# Edits to a minibinder against a DUF4145 protein

A phenylalanine projects from a helix of the target, a DUF4145 domain-containing protein from Pseudomonadota, and side chains from the β-strands of a 68-residue minibinder gather around it.

Target sequence: MTTGFSTNHDIFQRLKAIFLAAKEDYEGGYIFSIRSLVQAEIFDSELEQAGELLRAGYVGAAAVIAGVVLETALRDSCSQRSIDMGKLDKMNADMAKAGVYSILVQKQITAFADIRNNAAHGNYEKFNNDDIVSMISRIERILAEHLGN

Starting binder: EPEATIRLLDLLGNGMRMIITFTFSKDKDGNPIYTAVAEITDKDGKTSTMTLEISDNDNDKDKATFTN

Folding the sequences together gives this model.
């Protein structure tokens, strides 16, 4: 069935991707215990959490989180504009085709999707800390300027 | 080896949210103990839990499983 995705299946894959990236960061790096706390309901954004993880050395986990934030925002924007929700590449292309953002922004989103996919699949050598700093910053701008945040 | 705990909020969109807790530690024999728990709250405030259950001792990402 291809009517989209099961909520439990998609949540599971999301949790798995974040966990495996964090596990690899932990095993391969200098680690600090994070209490990304929980004063839970007071975090301003998931991207702030990604920034905190990045500062603690969890580069892969930060990349995955930043990418899922972008995908969720695209999905929400597609829904608001009655554009079919689906795979990130398709939503990205359709949003640019609809004029929501330029081809330049589309190419930037494609690059971020590639980073997220590499992080989610264990290809951590494909990006570094500076890439993720830039990714987080640019996603914040894209959300604010183009996706109604 | 040091124990690490990560606790995150993940906004799933559409009123849904997930609070994730990962722990990275070792048992008394030095074997890795990795846990992941997610508490999911839907838009109506109802909660459910997913937990990670490692299906064997390898760190291969293909061998991690989650249960509801």
């Amino acid at each position: 069935m291809t009517t989209g995705f099961s909520t439990n299946h998609d949540i599971f894959q999301r949790l798995k991707a974040i966990f495996l990236a964090a596990k690899e960061d932990y095993e391969g790096g200098y680690i600090f215990s994070i209490r990304s706390l929980v004063q839970a309901e007071i975090f301003d954004s998931e991207l702030e959490q990604a920034g905190e993880l990045l500062r603690a050395g969890y580069v892969g986990a930060a990349a995955v989180i930043a990418g899922v934030v972008l995908e969720t925002a695209l999905r929400d924007s597609c829904s608001q504009r009655s554009i079919d929700m689906g795979k990130l590449d398709k939503m990205n292309a359709d949003m640019a085709k609809a004029g929501v953002y330029s081809i330049l922004v589309q190419k930037q989103i494609t690059a971020f999707a590639d980073i997220r996919n590499n992080a989610a699949h264990g290809n951590y050598e494909k990006f570094n800390n500076d890439d993720i700093v830039s990714m987080i910053s640019r996603i914040e701008r894209i959300l604010a300027e183009h996706l109604g945040n | 080896e040091p124990e690490a705990t990560i606790r995150l909020l993940d906004l799933l969109g559409n009123g849904m949210r997930m609070i994730i807790t990962f722990t990275f530690s070792k048992d008394k024999d030095g074997n890795p103990i990795y846990t992941a728990v997610a508490e999911i709250t839907d838009k109506d405030g109802k909660t459910s839990t997913m937990t990670l259950e490692i299906s064997d001792n390898d760190n291969d990402k293909d061998k991690a499983t989650f249960t509801n």

That phenylalanine is target F19, which lines a nonpolar surface with I11, F12, L15 and Y26. All structures and binding effects here are computed rather than measured. Each variant is ranked against the template, meaning the best design so far, and only edits predicted to be advantageous are carried forward.

## Trial 1: T65I

T65I is predicted to be tolerated, leaving the template unchanged. Neither side chain at this strand 5 position touches the target steadily, which probably explains the indifference, although some contacts shift elsewhere.

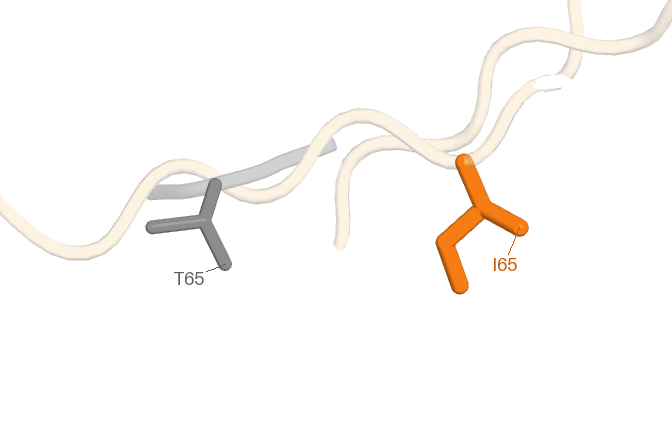
T65I in overlaid binders, with the old side chain gray and the new orange; target residues, otherwise blue, are too distant to appear. The close-ups each come from a single predicted structure, whose polar contacts are dashed; the discussion ignores those that don't recur across predictions.

## Trial 2: Y34F

Y34F is predicted to be severely damaging. On strand 3, tyrosine lies against target F19, K23, Y26 and E27 and hydrogen-bonds to E27. Phenylalanine lacks only the hydroxyl, yet the variant cannot be placed reliably, suggesting that this bond matters.

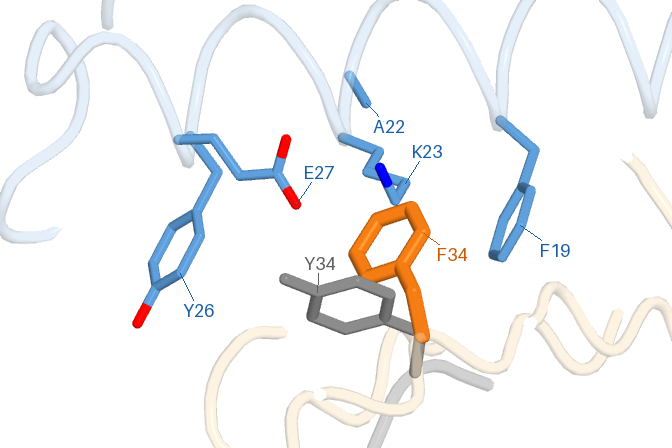
Y34F beside target F19, A22, K23, Y26 and E27.

## Trial 3: R7P

The strand 1 edit R7P is predicted to be very damaging. Arginine only grazes target V38 and Q49, but with proline the binder's placement becomes uncertain. The likely problem is the backbone: proline lacks an amide hydrogen and distorts strands.

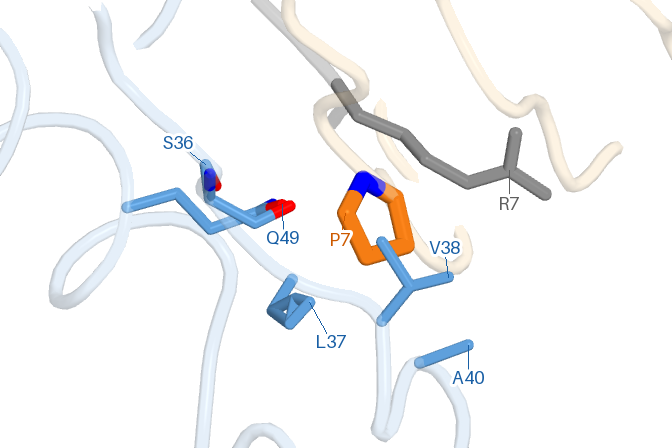
R7P overlaid on the template's pose, near target S36, L37, V38, A40 and Q49.

## Trial 4: M16Y

On strand 2, M16Y is predicted to be damaging. Methionine just brushes target I11, and the variant yields no dependable complex. A rigid ring may fit poorly where a flexible chain can adapt.

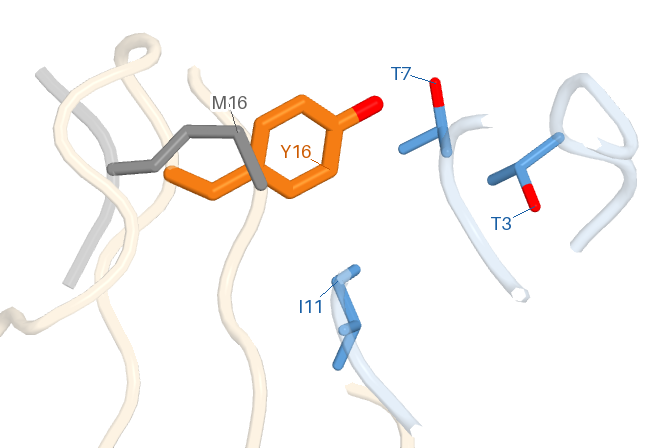
M16Y with target T3, T7 and I11.

## Trial 5: Y34K

Y34K is predicted to be highly damaging. Lysine could in principle pair with target E27, but no convincing arrangement emerges. Together with Y34F, this suggests that the site needs both the ring's packing and the hydroxyl's hydrogen bond.

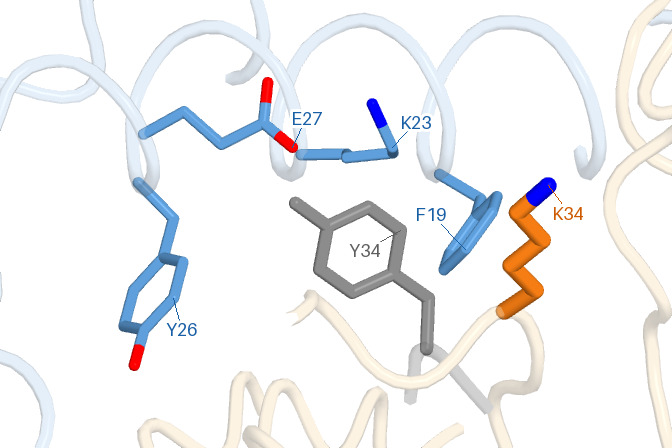
Y34K among target F19, K23, Y26 and E27.

## Trial 6: A38E

A38E, on strand 3, is predicted to be severely damaging. Alanine rests against target L15, whereas the glutamate variant has no reliable placement. Burying a larger, charged group beside leucine is probably costly.

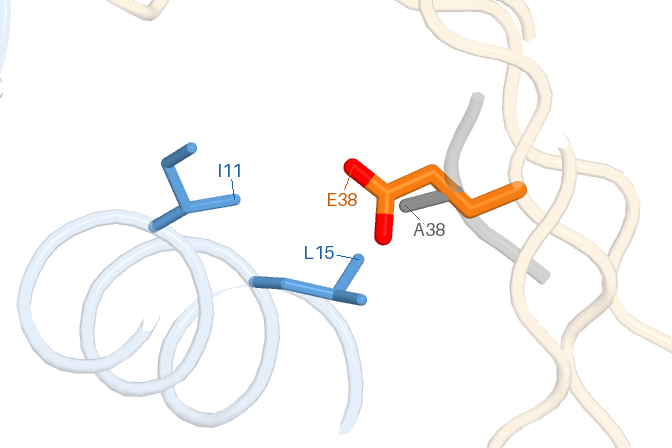
A38E facing target I11 and L15.

## Trial 7: M50Q

M50Q is predicted to be damaging. From strand 4, methionine covers target N8, I11 and F12, while glutamine leaves the complex uncertain. The two are similar in length, so polarity is the likelier cause.

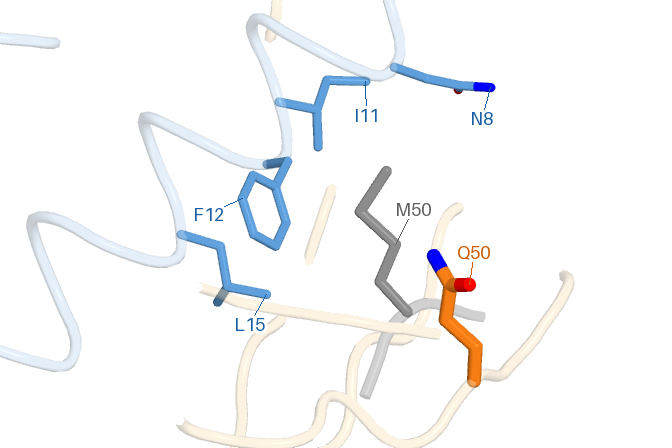
M50Q superimposed on the template's pose, with target N8, I11, F12 and L15.

## Trial 8: L11Q

L11Q is predicted to be advantageous and joins the template. On strand 1, leucine leans on target E46, and its backbone hydrogen-bonds to R14 and E46. Glutamine only skims target D44 and E46, so local contacts do not explain the gain.

Elsewhere, binder E3 and T5 gain backbone hydrogen bonds with target S36, and binder E1 forms a salt bridge with target R35, although binder L8 leaves target Q49. Better strand pairing may be responsible.

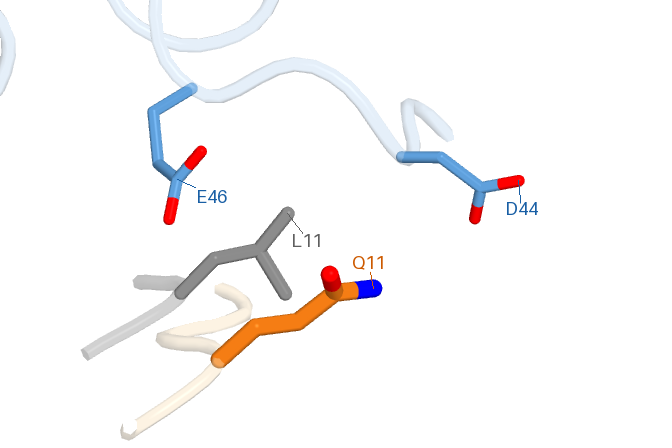
L11Q next to target D44 and E46.

## Trial 9: L9Y

L9Y is predicted to be strongly damaging. Tyrosine keeps leucine's backbone hydrogen bond to target Q49 but loses its packing against E41. The binder shifts, and strand 1 loses backbone bonds to target S36 and A40, perhaps because the bulky ring displaces it.

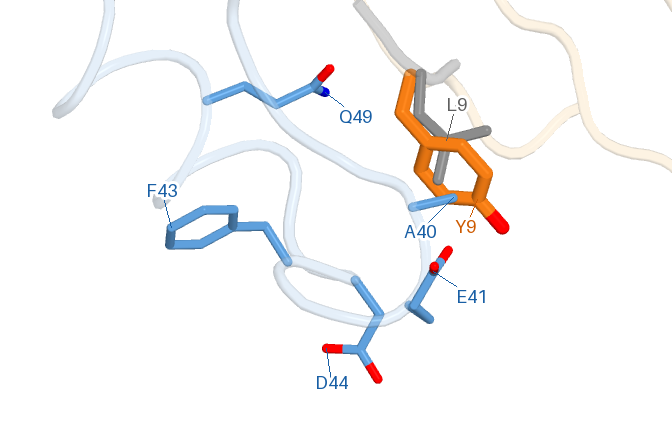
L9Y with target A40, E41, F43, D44 and Q49.

## Trial 10: L12Q

Further along strand 1, L12Q is predicted to be very damaging. In this template, leucine touches target F5, I11 and R14 only lightly, yet the variant cannot be positioned with confidence. Nonpolar character may matter more than those light contacts suggest.

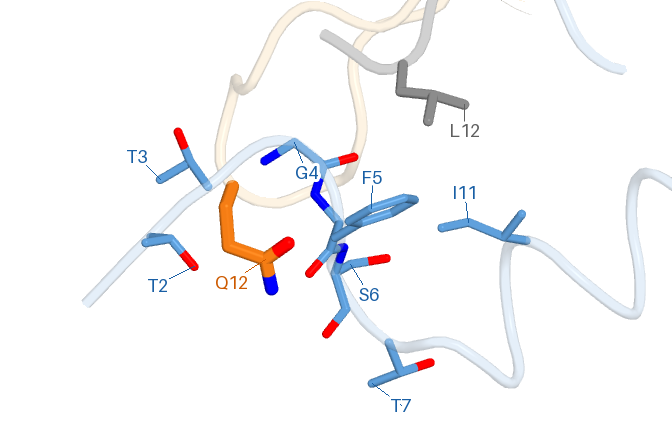
L12Q overlaid on the template's pose, near target T2 through T7 and I11.

## Trial 11: F24E

F24E is predicted to be severely damaging. The strand 2 ring spreads across target F19, A22, K23 and Y26, and its replacement gives no trustworthy complex. Glutamate presumably sacrifices that coverage while bringing charge onto a largely nonpolar patch.

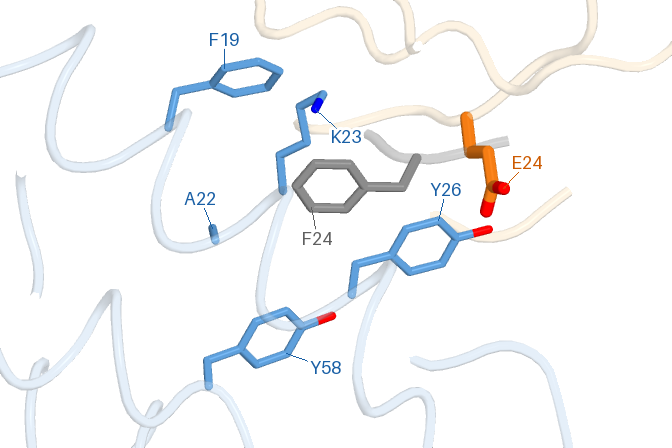
F24E superimposed on the template's pose, with target F19, A22, K23, Y26 and Y58.

## Trial 12: I6E

I6E is predicted to be highly damaging. On strand 1, isoleucine nestles among target V38, L53 and Y58, while the variant's placement is unresolved. This hydrophobic cluster probably cannot compensate a carboxylate for losing its water.

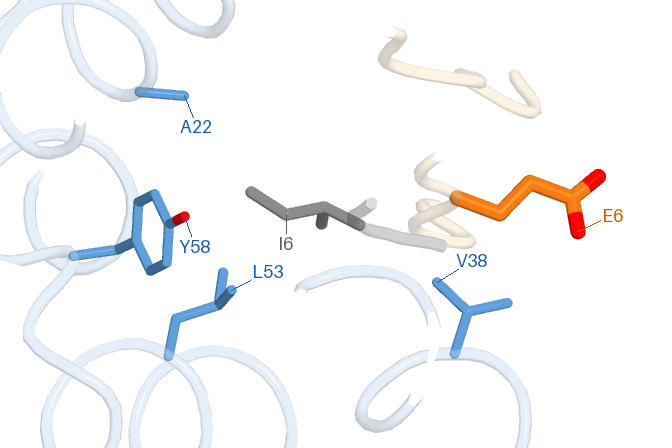
I6E among target A22, V38, L53 and Y58.

## Trial 13: L9R

L9R is predicted to be tolerated, and the template keeps leucine. Arginine preserves the contacts with target E41 and Q49, adding a salt bridge to D44 and a hydrogen bond to the F43 backbone. Binder E1, however, loses its salt bridge to target R35. Given L9Y, this position seems to accept flexible chains more readily than a ring.

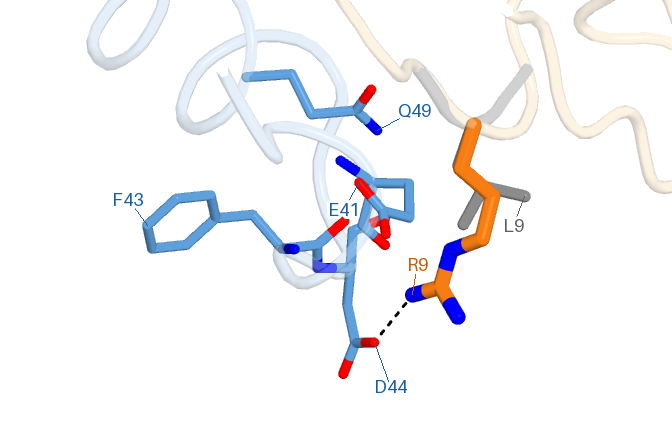
L9R beside target E41, F43, D44 and Q49.

## Trial 14: D62I

The loop edit D62I is predicted to be advantageous and is carried forward alongside L11Q. Aspartate scarcely reaches target K16 and L20, whereas isoleucine settles against both, plausibly using lysine's hydrocarbon stem as a nonpolar surface. Among other shifts, binder N57 gains a hydrogen bond to target K23, and binder F66 leaves target F12.

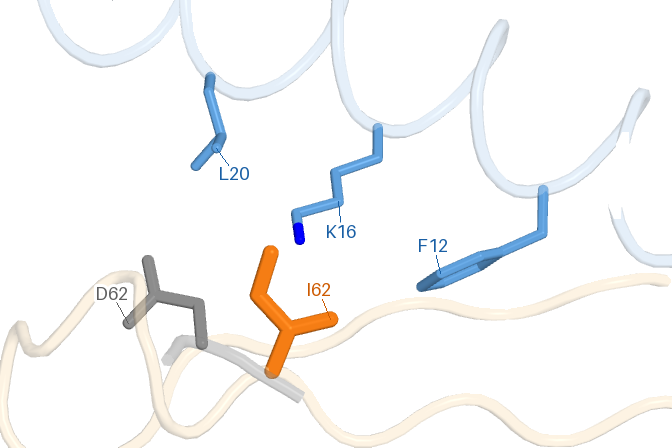
D62I with target F12, K16 and L20.

## Trial 15: L12M

L12M is predicted to be tolerated and is not adopted. Leucine now sits against target I11 and R14, and methionine retains only I11. The contrast with L12Q supports a preference for a hydrophobic side chain, with some freedom of shape.

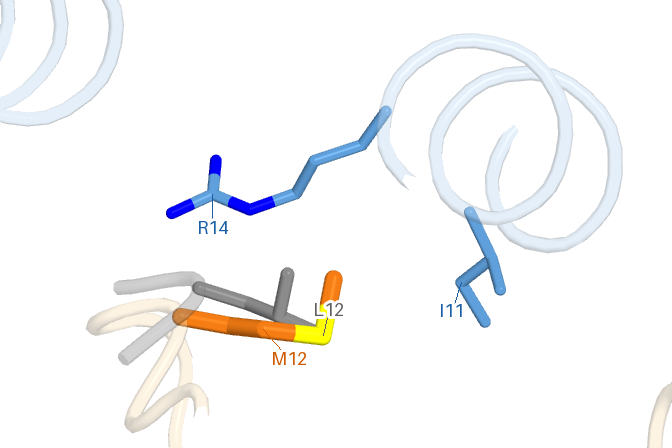
L12M near target I11 and R14.

## Trial 16: D10L

Predicted to be advantageous, D10L enters the template. On strand 1, aspartate forms a salt bridge with target R14 but also lies against the negatively charged E46. Leucine gives up the bridge and stays against E46, while binder R7 regains a backbone bond to target E41. Relief of repulsion may outweigh the lost attraction.

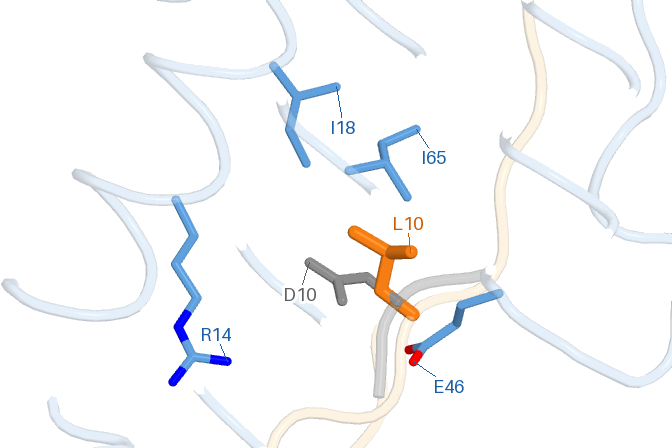
D10L among target R14, I18, E46 and I65.

## Trial 17: L52N

L52N is predicted to be severely damaging. From strand 4, leucine fits against target F12, L15, K16 and F19, while asparagine merely grazes F12 and L15. Binder I54 and N57 also lose contact with target K23. The polar side chain probably leaves this hydrophobic patch poorly filled.

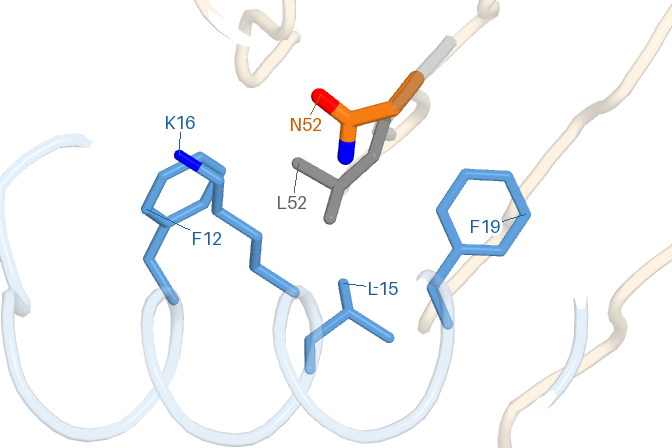
L52N facing target F12, L15, K16 and F19.

## Trial 18: A36L

On strand 3, A36L is predicted to be damaging. Alanine touches target F19, and leucine also reaches L15 and I18. However, binder E3 and T5 lose their backbone bonds to target S36, and E3 loses its hydrogen bond to target Y26. The added bulk may lever strand 1 away.

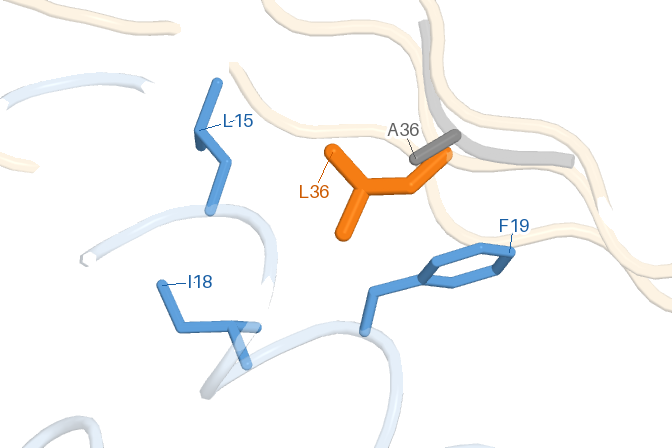
A36L beside target L15, I18 and F19.

## The resulting design

The best design carries D10L, L11Q and D62I, and its confidently predicted complex ranks far above the start.

Final binder: EPEATIRLLLQLGNGMRMIITFTFSKDKDGNPIYTAVAEITDKDGKTSTMTLEISDNDNDKIKATFTN

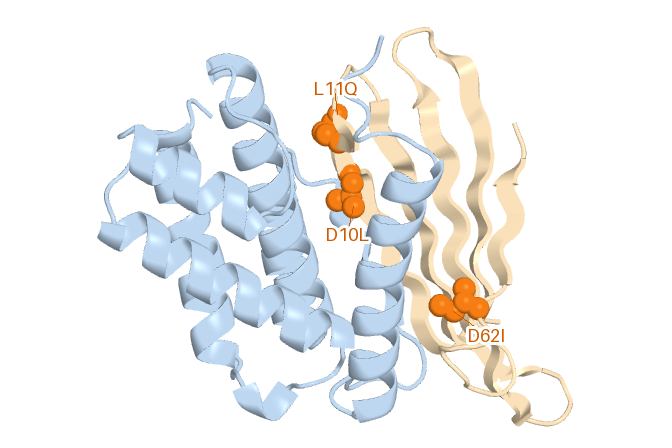
The whole final complex, with the target pale blue, the binder pale orange and the edited side chains as orange spheres.

## What this target wants

The predictions favor a hydrophobic binder face over the target helix that bears F19. On the binder, that means an aromatic ring at 24, nonpolar chains at 12, 50 and 52, and small residues at 36 and 38. Position 34 favors tyrosine, whose hydroxyl reaches target E27.

They also favor pairing binder strand 1 with the target backbone from S36 to E41, with binder I6 against target V38, L53 and Y58. Nearby, the binder does best with leucine at 10 and glutamine at 11, while isoleucine at loop position 62 covers target K16 and L20.

The predictions argue against glutamate at binder positions 6, 24 and 38, polar amides at 12, 50 and 52, proline at 7, and tyrosine at 9 or 16. Extra side-chain contact appears to be a poor trade when it costs backbone pairing.